Designing a Nanobody Against a Pentapeptide Repeat Protein

The target is a pentapeptide repeat protein from Cyanophyceae, possibly a single domain of it: MSETAEDALSNPTITDPAELLQRHAAGEREFMGVDLSGADLQKVNLRGAELSYAELGMADLGGADLRGVDFSYANLNGANLAQADLRGAILMGTNLQSANLSQALLENADYDDSTRFPHDFDPIAAGMKPLATDLPS

The starting nanobody, our first template, is numbered sequentially along its chain: QVQLQESGGGLVQAGGSLRLSCAASGTTSSIRHMGWYRQAPGKERELVAGINLYGYTAYADSVKSRFTISRDNAKNTVYLQMNSLKPEDTAVYYCAAFAYSDGRKLYWGQGTQVTVSS

Here is the predicted structure of the unmutated complex.
Amino acid sequence: MSETAEDALSNPTITDPAELLQRHAAGEREFMGVDLSGADLQKVNLRGAELSYAELGMADLGGADLRGVDFSYANLNGANLAQADLRGAILMGTNLQSANLSQALLENADYDDSTRFPHDFDPIAAGMKPLATDLPS
Amino acid sequence: QVQLQESGGGLVQAGGSLRLSCAASGTTSSIRHMGWYRQAPGKERELVAGINLYGYTAYADSVKSRFTISRDNAKNTVYLQMNSLKPEDTAVYYCAAFAYSDGRKLYWGQGTQVTVSS
């Protein structure tokens, strides 16, 4: 048996889009920290998925159903999100630099000061909500 | 309501180490994520490291391999071990917690100064 039992018990990274979609279709929602950089995820249904901390740089999510997805601290740098449905998503701390958000639906998606948007993107005009804060400072 | 208490900041020589702590109190069962952010003079506040209940972590590229975030769930406390410190790490460091207390809400500590002398 391997001396790396603790390493074998670390959360193994999903890197296969088909595996992710099969598990989601079976009702699973916890996909934190997956690495699907560059993956073809066009028009997929990932509604309600917990994709916080995911690596999705340069992934193609064009036309995907991403309603209610938790993308907190996810890396979506350069991702294609054209025409994706992101209504009600959580985008706290999400890296969306260079992402394509053309015609994405973003009403009621949350963001905060650490969310990195593409240049010239206006989250208020897109109907996004800044996260409520306690800001006594 | 969530309250955050930071500690561990201070002055350190380049190459040195510091450990920051942030203890959460109040409605802590609603916390989903905790993290450290920093703001240097004239700069935007930036994420340094984040962690969730299950131990998933994210790091800014500038601190990868040098900083380690960890969490003691029993104490509702997160730690930031900062090794190999550089003058560029000088900033006010803020603890933050994202929680579902009354809707989705982000809570902030008061900040602690880290100063790295060359």
């Amino acid at each position: 048996m391997s001396e790396t039992a603790e390493d074998a018990l670390s959360n193994p990274t999903i890197t296969d889009p088909a595996e992710l979609l099969q598990r989601h279709a079976a009702g699973e929602r916890e996909f934190m920290g997956v690495d699907l950089s560059g993956a073809d995820l066009q028009k997929v249904n990932l509604r309600g998925a917990e994709l916080s901390y995911a690596e999705l740089g340069m992934a193609d999510l064009g036309g995907a159903d991403l309603r209610g997805v938790d993308f907190s601290y996810a890396n979506l740098n350069g991702a294609n999100l054209a025409q994706a449905d992101l209504r009600g998503a959580i985008l706290m701390g999400t890296n969306l630099q260079s992402a394509n958000l053309s015609q994405a639906l973003l009403e009621n998606a949350d963001y905060d000061d650490s969310t990195r948007f593409p240049h010239d993107f206006d989250p208020i005009a897109a109907g996004m909500k800044p996260l409520a804060t306690d800001l006594p400072s | 309501q969530v309250q955050l208490q930071e500690s561990g900041g201070g002055l350190v020589q380049a190459g040195g180490s510091l450990r920051l702590s942030c203890a959460a109190s109040g409605t802590t069962s609603s916390i989903r994520h905790m993290g450290w952010y920093r703001q240097a003079p004239g700069k935007e506040r930036e994420l340094v490291a984040g962690i969730n209940l299950y131990g998933y972590t994210a790091y800014a590229d500038s601190v990868k391999s040098r900083f380690t975030i960890s969490r003691d769930n029993a104490k509702n406390t997160v730690y930031l071990q900062m090794n190999s410190l550089k003058p560029e790490d000088t900033a006010v460091y803020y603890c933050a917690a994202f929680a579902y207390s009354d809707g989705r809400k982000l809570y902030w500590g008061q900040g602690t100064q880290v100063t790295v002398s060359s």

Nothing here has been made or tested, and all structures and binding effects are predictions.

Problem: We swap the nanobody's Arg32 to Gly in CDR1 and Leu106 to Val in CDR3. Is the predicted effect on affinity positive, negative, or null?

Solution: Strongly negative, and the template stands. Arg32 forms a salt bridge with target Glu50, which glycine cannot do, while the backbone of Leu106 hydrogen-bonds to target Ala132 and Asp134. The candidate has no reliable pose, so we cannot apportion blame.

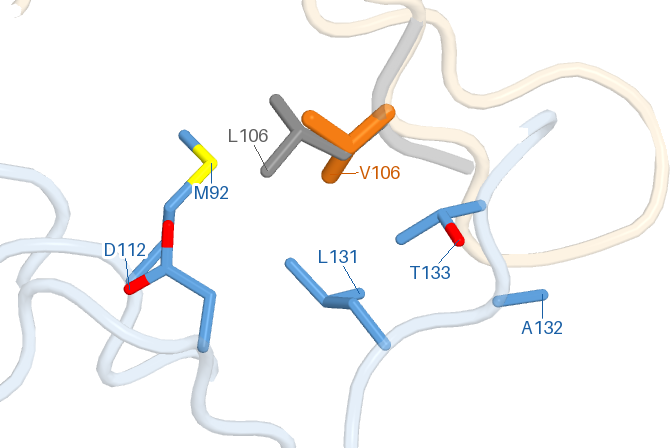
Leu106 to Val, overlaid on the template's pose near target Leu131, Ala132 and Thr133, with the old side chain gray, the new one orange and target residues blue. The close-ups each come from a single predicted structure, whose polar contacts are dashed; the text goes by what most predictions agree on, which may be fewer bonds.

Problem: In what direction, if any, would Ala58 to Trp in CDR2 and Phe98 to Tyr in CDR3 move predicted binding?

Solution: Sharply downward; we keep the template. Ala58 rests against target Tyr53, and Phe98 against a hydrophobic patch of target Ile90, Met92 and Leu131. Either added bulk or a hydroxyl might disturb the fit, but the candidate's placement is too uncertain to tell.

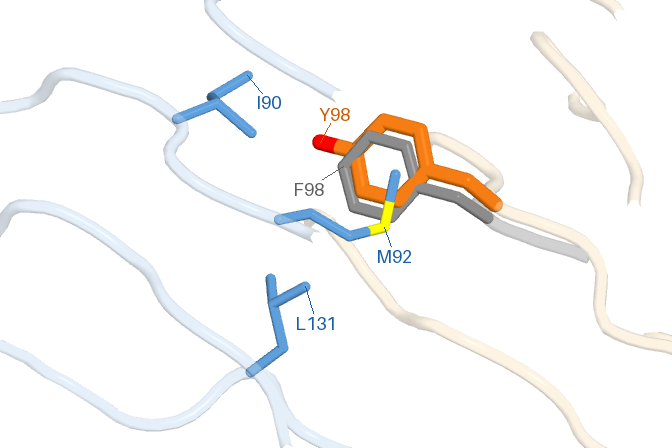
Phe98 to Tyr, overlaid on the template's pose beside target Ile90, Met92 and Leu131.

Problem: Assess whether a candidate with Arg32 to Lys in CDR1 and Tyr100 to Ile in CDR3 is expected to gain or lose affinity.

Solution: It is expected to gain, and becomes the template. Lys32 keeps the salt bridge to target Glu50 and also reaches target Asp70. Ile100 only grazes target Ile90, where tyrosine packs. The extra charge pairing may outweigh the lost packing, though neither swap is tried alone.

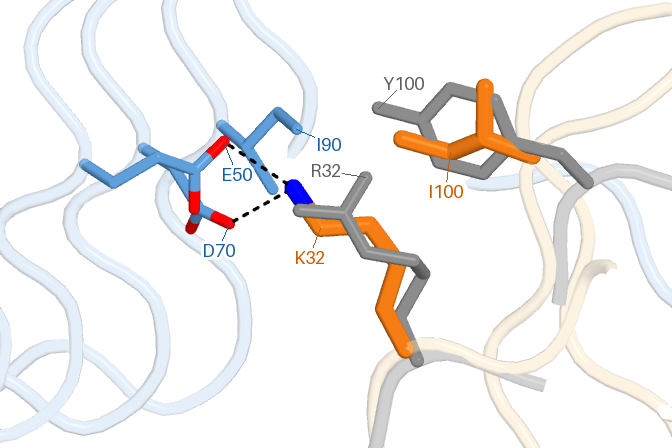
Arg32 to Lys and Tyr100 to Ile, with target Glu50, Asp70 and Ile90.

Problem: What are His33 to Tyr in CDR1 and Tyr107 to Phe in CDR3 predicted to do to binding?

Solution: Diminish it greatly, so both are dropped. His33 hydrogen-bonds to target Tyr53 and nestles among target Ser72, Tyr73 and Met92; Tyr107 lies against target Asp134. A larger ring at 33 might not fit, but with no trustworthy pose that remains a guess.

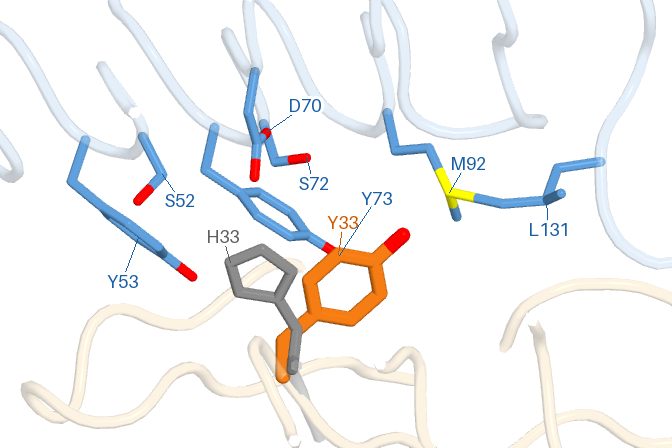
His33 to Tyr, with target Tyr53, Ser72, Tyr73 and Met92.

Problem: Is the predicted effect of Phe98 to Tyr and Leu106 to Ile, both in CDR3, positive, negative, or null?

Solution: Strongly negative; the template stays. Tyr98 keeps the hydrophobic contacts and adds a hydrogen bond to target Asp110. Ile106 packs against target Leu131, but the backbone bonds to target Ala132 and Asp134 disappear. Losing that pairing may cost more than the new bond repays, although Tyr98 is now party to a second poor result.

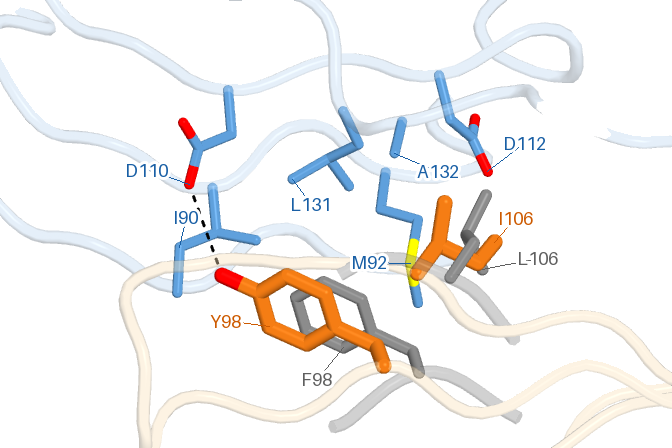
Leu106 to Ile and Phe98 to Tyr, with target Ile90, Met92, Asp110, Leu131 and Ala132.

Problem: Take Ile51 to Asn and Tyr54 to Arg in CDR2, with Leu106 to Phe in CDR3. Which way, if at all, does predicted binding move?

Solution: Far downward, and nothing is kept. In the template, the backbone of Ile51 bonds to target Tyr53, Tyr54 covers target Met32, and Leu106 makes its backbone pairing. The candidate cannot be placed with confidence, leaving the cause open.

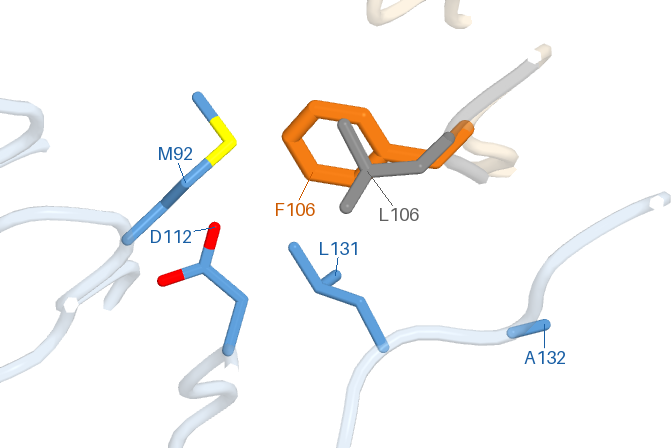
Leu106 to Phe, overlaid on the template's pose near target Met92, Leu131 and Ala132.

Problem: Should we expect a gain or a loss of affinity from Tyr54 to Asp and Ala58 to Arg in CDR2, plus Gly103 to Arg in CDR3?

Solution: A predicted gain, giving a new template. Like alanine, Arg58 packs on target Tyr53 and Tyr73, but it also hydrogen-bonds to their backbones and forms a salt bridge with target Glu55. Asp54 gives up most of the contact with target Met32, and Arg103 brushes target Ala132, where glycine has no steady contact. Arg58 is the plausible contributor, its long stem suiting the rings and its charged tip the oxygens.

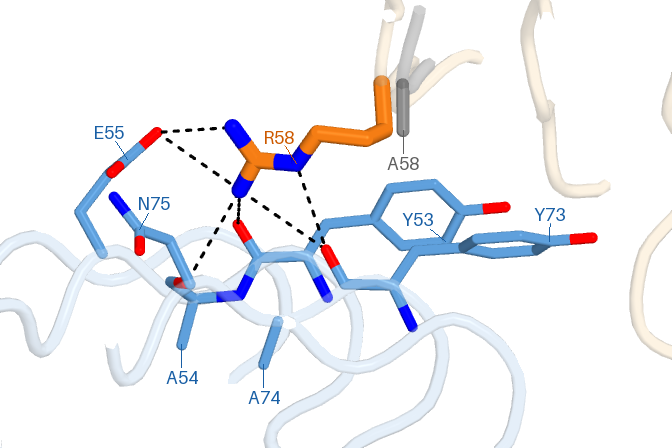
Ala58 to Arg, with target Tyr53, Glu55 and Tyr73.

Problem: What do we expect Met34 to Glu in CDR1 and Thr57 to Val in CDR2 to do to binding?

Solution: Enhance it, by prediction, and both enter the template. Met34 has no steady contact and Glu34 merely skims target Tyr73; residue 57 skims target Tyr53 before and after. These contacts explain little. The nanobody's His33 does gain a hydrogen bond to target Asp70, so the benefit may be indirect.

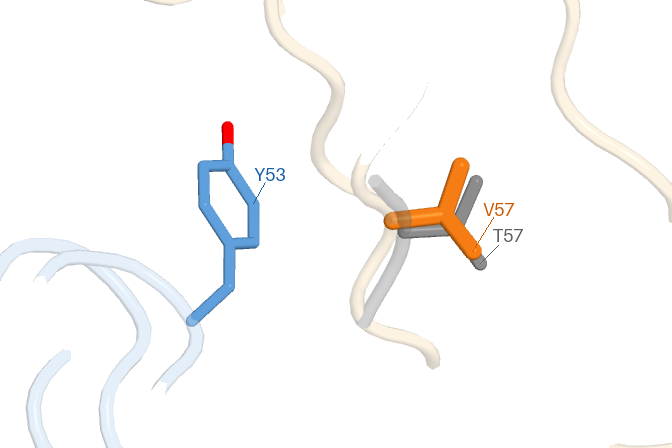
Thr57 to Val, beside target Tyr53.

Problem: For Arg58 to His in CDR2 with Phe98 to Leu in CDR3, is the computed effect on affinity positive, negative, or null?

Solution: Negative, though not drastically; the template holds. His58 still packs on the target's tyrosines but loses the salt bridge and the bonds to their backbones, and Leu98 lets go of target Ile90. New hydrogen bonds from framework Tyr37 to target Asp112 and from CDR3 Arg104 to the backbone of target Ala89 apparently fail to compensate.

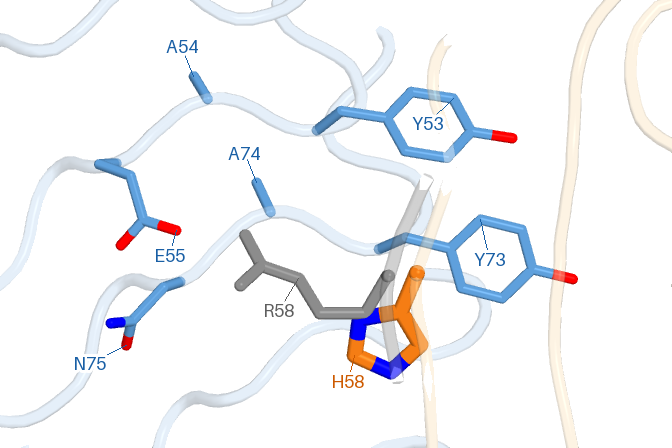
Arg58 to His, with target Tyr53, Glu55 and Tyr73.

Problem: In what direction, if any, would Gly50 to Phe in CDR2 and Arg104 to His in CDR3 shift modelled binding?

Solution: Steeply downward, so we discard both. Gly50 lightly touches target Tyr53 and Tyr73, perhaps leaving little room for a ring. Arg104 forms a salt bridge with target Asp110, bonds to the backbone of target Gly88 and packs on target Ile90, a lot to ask of a shorter, mostly neutral histidine. No dependable pose emerges to check either idea.

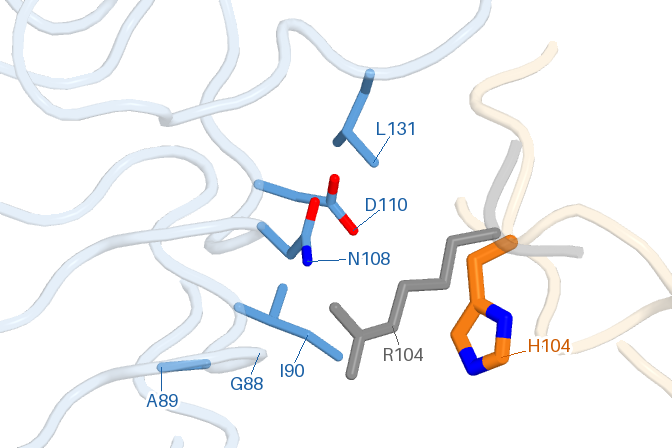
Arg104 to His, overlaid on the template's pose near target Gly88, Ile90 and Asp110.

Problem: Assess whether Lys32 to Glu in CDR1, Leu53 to Tyr in CDR2 and Ile100 to Arg in CDR3 are predicted to gain or lose affinity.

Solution: A heavy predicted loss, leaving the template unchanged. Lys32 only grazes target Glu50 in this template, but Glu32 puts a negative charge near both target Glu50 and Asp70. Repulsion is the likely trouble, even though Arg100 forms salt bridges with those same acids and packs on target Ile90 more than isoleucine does. Neither residue at nanobody position 53 makes steady contact.

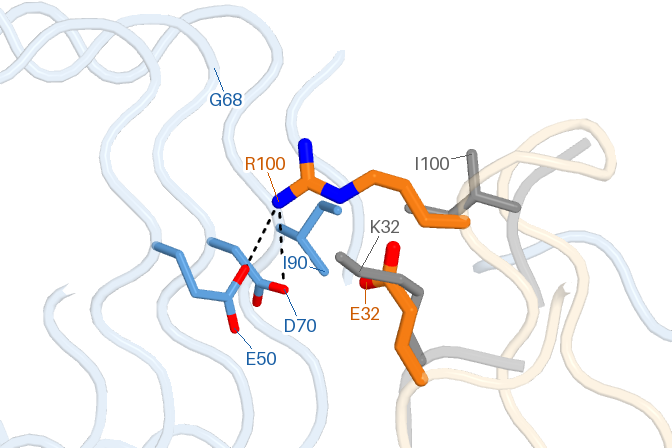
Ile100 to Arg and Lys32 to Glu, with target Glu50, Asp70 and Ile90.

Problem: What are Ile51 to Met and Gly55 to Ser in CDR2, with Arg104 to Val in CDR3, predicted to do to binding?

Solution: Diminish it severely; none is retained. Valine cannot supply arginine's salt bridge to target Asp110. But Ile51 has its backbone bond to target Tyr53, and Gly55, though without steady contact, may shape the loop. Lacking a credible pose, we cannot choose among them.

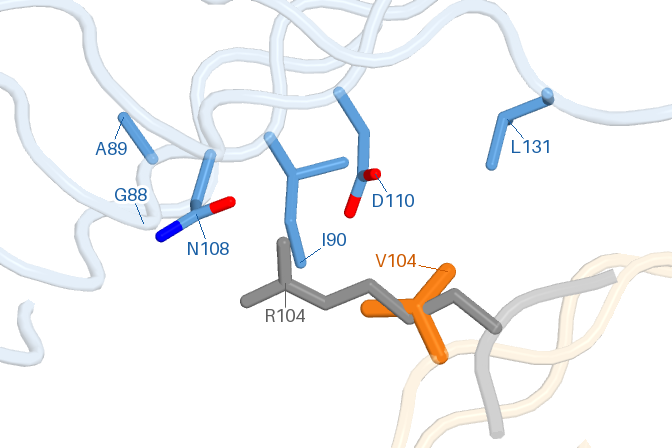
Arg104 to Val, with target Gly88, Ile90 and Asp110.

Problem: Is the predicted effect of Tyr56 to Asp in CDR2 and Arg104 to Tyr in CDR3 positive, negative, or null?

Solution: Strongly negative, and the template stays. Tyr56 lies across target Met32, Gly33 and Tyr53 and hydrogen-bonds to the Met32 backbone. Aspartate lacks that broad ring, and Tyr104 lacks the charge to pair with target Asp110. Both losses could matter, but the pose is again unresolved.

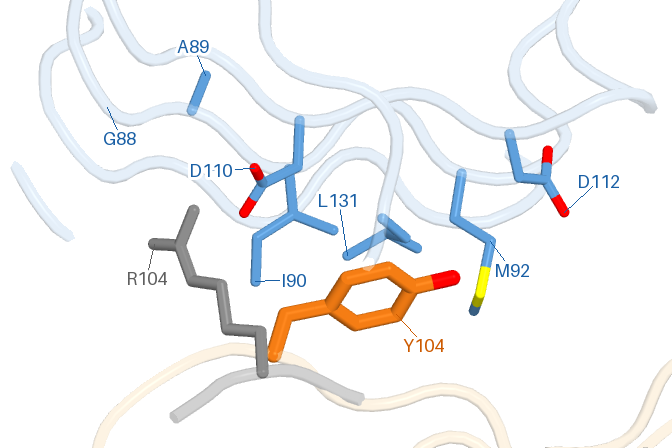
Arg104 to Tyr, overlaid on the template's pose near target Gly88, Ile90 and Asp110.

Problem: Which way, if at all, would Asp54 to His in CDR2 and Lys105 to Phe in CDR3 move predicted binding?

Solution: Upward, and this candidate becomes the template. Asp54 sits near the like charge of target Glu30. His54 removes that repulsion, hydrogen-bonds to target Asp7, packs on it and on target Met32, and pairs backbones with target Ala8. Phe105 adds target Thr133 to lysine's contacts with target Ala132 and Asp134. Either swap may help.

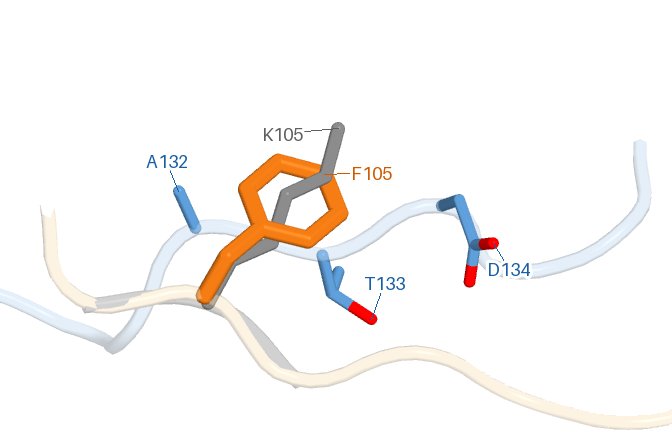
Lys105 to Phe, with target Ala132, Thr133 and Asp134.

Problem: Is a candidate with His33 to Gln in CDR1 and Arg58 to Tyr in CDR2 expected to gain or lose affinity?

Solution: It is expected to lose a great deal, and we set it aside. Gln33 hydrogen-bonds to target Tyr53 and Ser72 but gives up the bond to target Asp70 and much of histidine's packing. Tyr58 packs only on target Tyr53, losing the Glu55 salt bridge and the hold on target Tyr73. The backbone bond from nanobody Asn52 to target Tyr53 also goes, suggesting a general loosening.

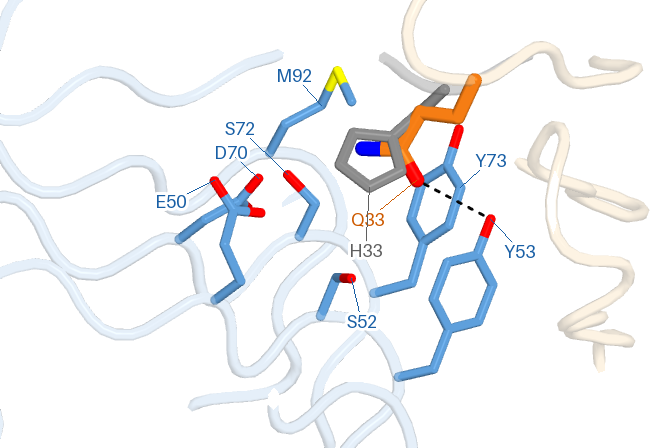
His33 to Gln, with target Tyr53, Asp70, Ser72, Tyr73 and Met92.

Problem: What are Tyr56 to Phe and Arg58 to Tyr, both in CDR2, expected to do to binding?

Solution: Greatly diminish it, by prediction; the template remains. Phe56 loses the hydrogen bond to the target's Met32 backbone and contact with target Ala8. Tyr58 packs on both target tyrosines but makes none of arginine's polar links. In the framework, Tyr37 switches its hydrogen bond from target Tyr73 to Asp112, and Leu47 picks up target Ser114. Rings alone seem insufficient here.

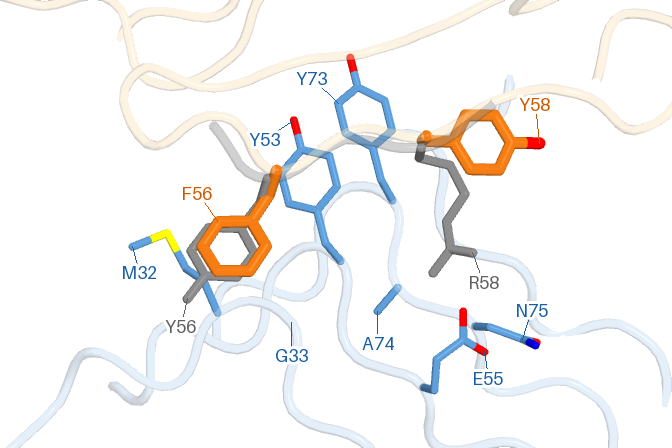
Arg58 to Tyr and Tyr56 to Phe, with target Met32, Tyr53, Glu55 and Tyr73.

Problem: Combine His54 to Asp and Arg58 to His in CDR2 with Phe105 to Val in CDR3. Is the predicted effect positive, negative, or null?

Solution: Strongly negative, so all are dropped. Asp54 abandons target Asp7, Ala8 and Met32 and again approaches the like charge of target Glu30. His58 keeps only its packing, and the small Val105 scarcely reaches target Ala132 and Asp134. The damage is probably shared.

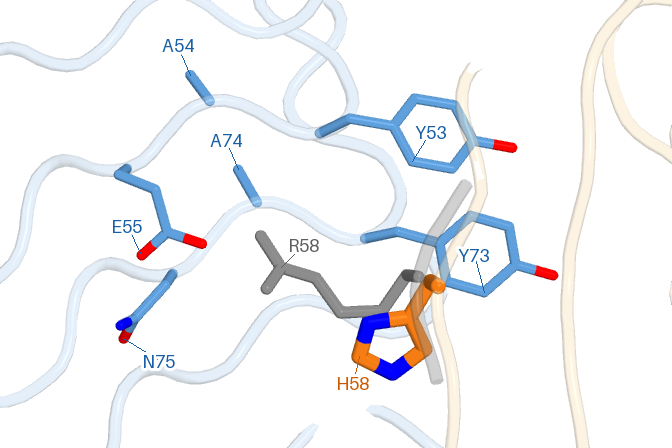
Arg58 to His, with target Tyr53, Glu55 and Tyr73.

Problem: In what direction, if any, would Leu53 to Ser in CDR2 and Phe105 to Tyr in CDR3 move predicted binding?

Solution: No clear direction, and we keep the template. Leu53 has no steady contact, and Ser53 just brushes target Thr4. Tyr105 preserves the ring's packing and adds hydrogen bonds to the backbones of target Thr133 and Asp134. Such bonds may simply replace ones made with water.

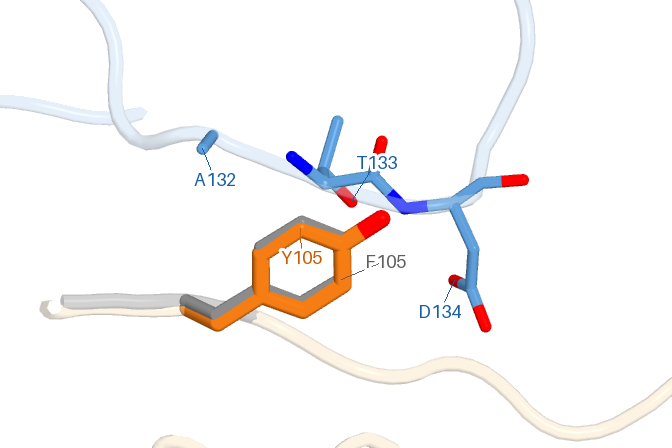
Phe105 to Tyr, with target Ala132, Thr133 and Asp134.

The best design is this template, carrying Lys32, Glu34, His54, Val57, Arg58, Ile100, Arg103 and Phe105, with a confidently modelled interface and predicted binding far better than the start: QVQLQESGGGLVQAGGSLRLSCAASGTTSSIKHEGWYRQAPGKERELVAGINLHGYVRYADSVKSRFTISRDNAKNTVYLQMNSLKPEDTAVYYCAAFAISDRRFLYWGQGTQVTVSS

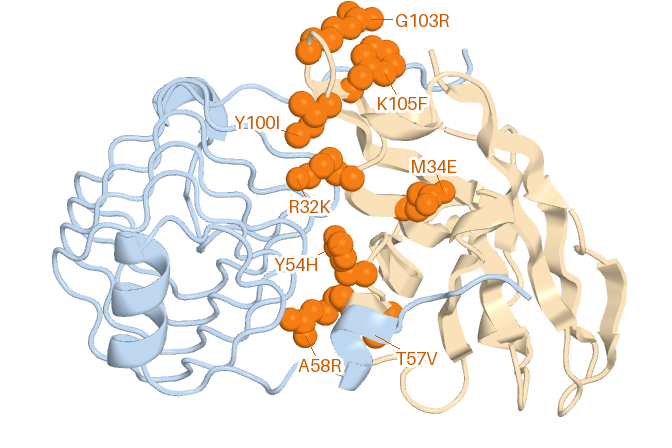
The whole final complex, with the target pale blue, the nanobody pale orange and side chains that differ from the start as orange spheres.

What, then, does this target want? Since swaps always come in groups, each single preference is an inference. The predictions favor positive side chains facing its acids: Lys32 at target Glu50, Arg58 at target Glu55 and Arg104 at target Asp110. They favor rings that both pack and hydrogen-bond: His33 beside target Tyr53 and Asp70, His54 at target Asp7, and Tyr56 over target Met32. In CDR3 they favor Phe98 on the hydrophobic patch, phenylalanine or tyrosine at 105, and Leu106 with its backbone paired to target Ala132 and Asp134.

The predictions argue against acids at nanobody positions 32 and 54, against replacing Arg58 or Arg104 with uncharged side chains, and against trading an established polar link for packing alone.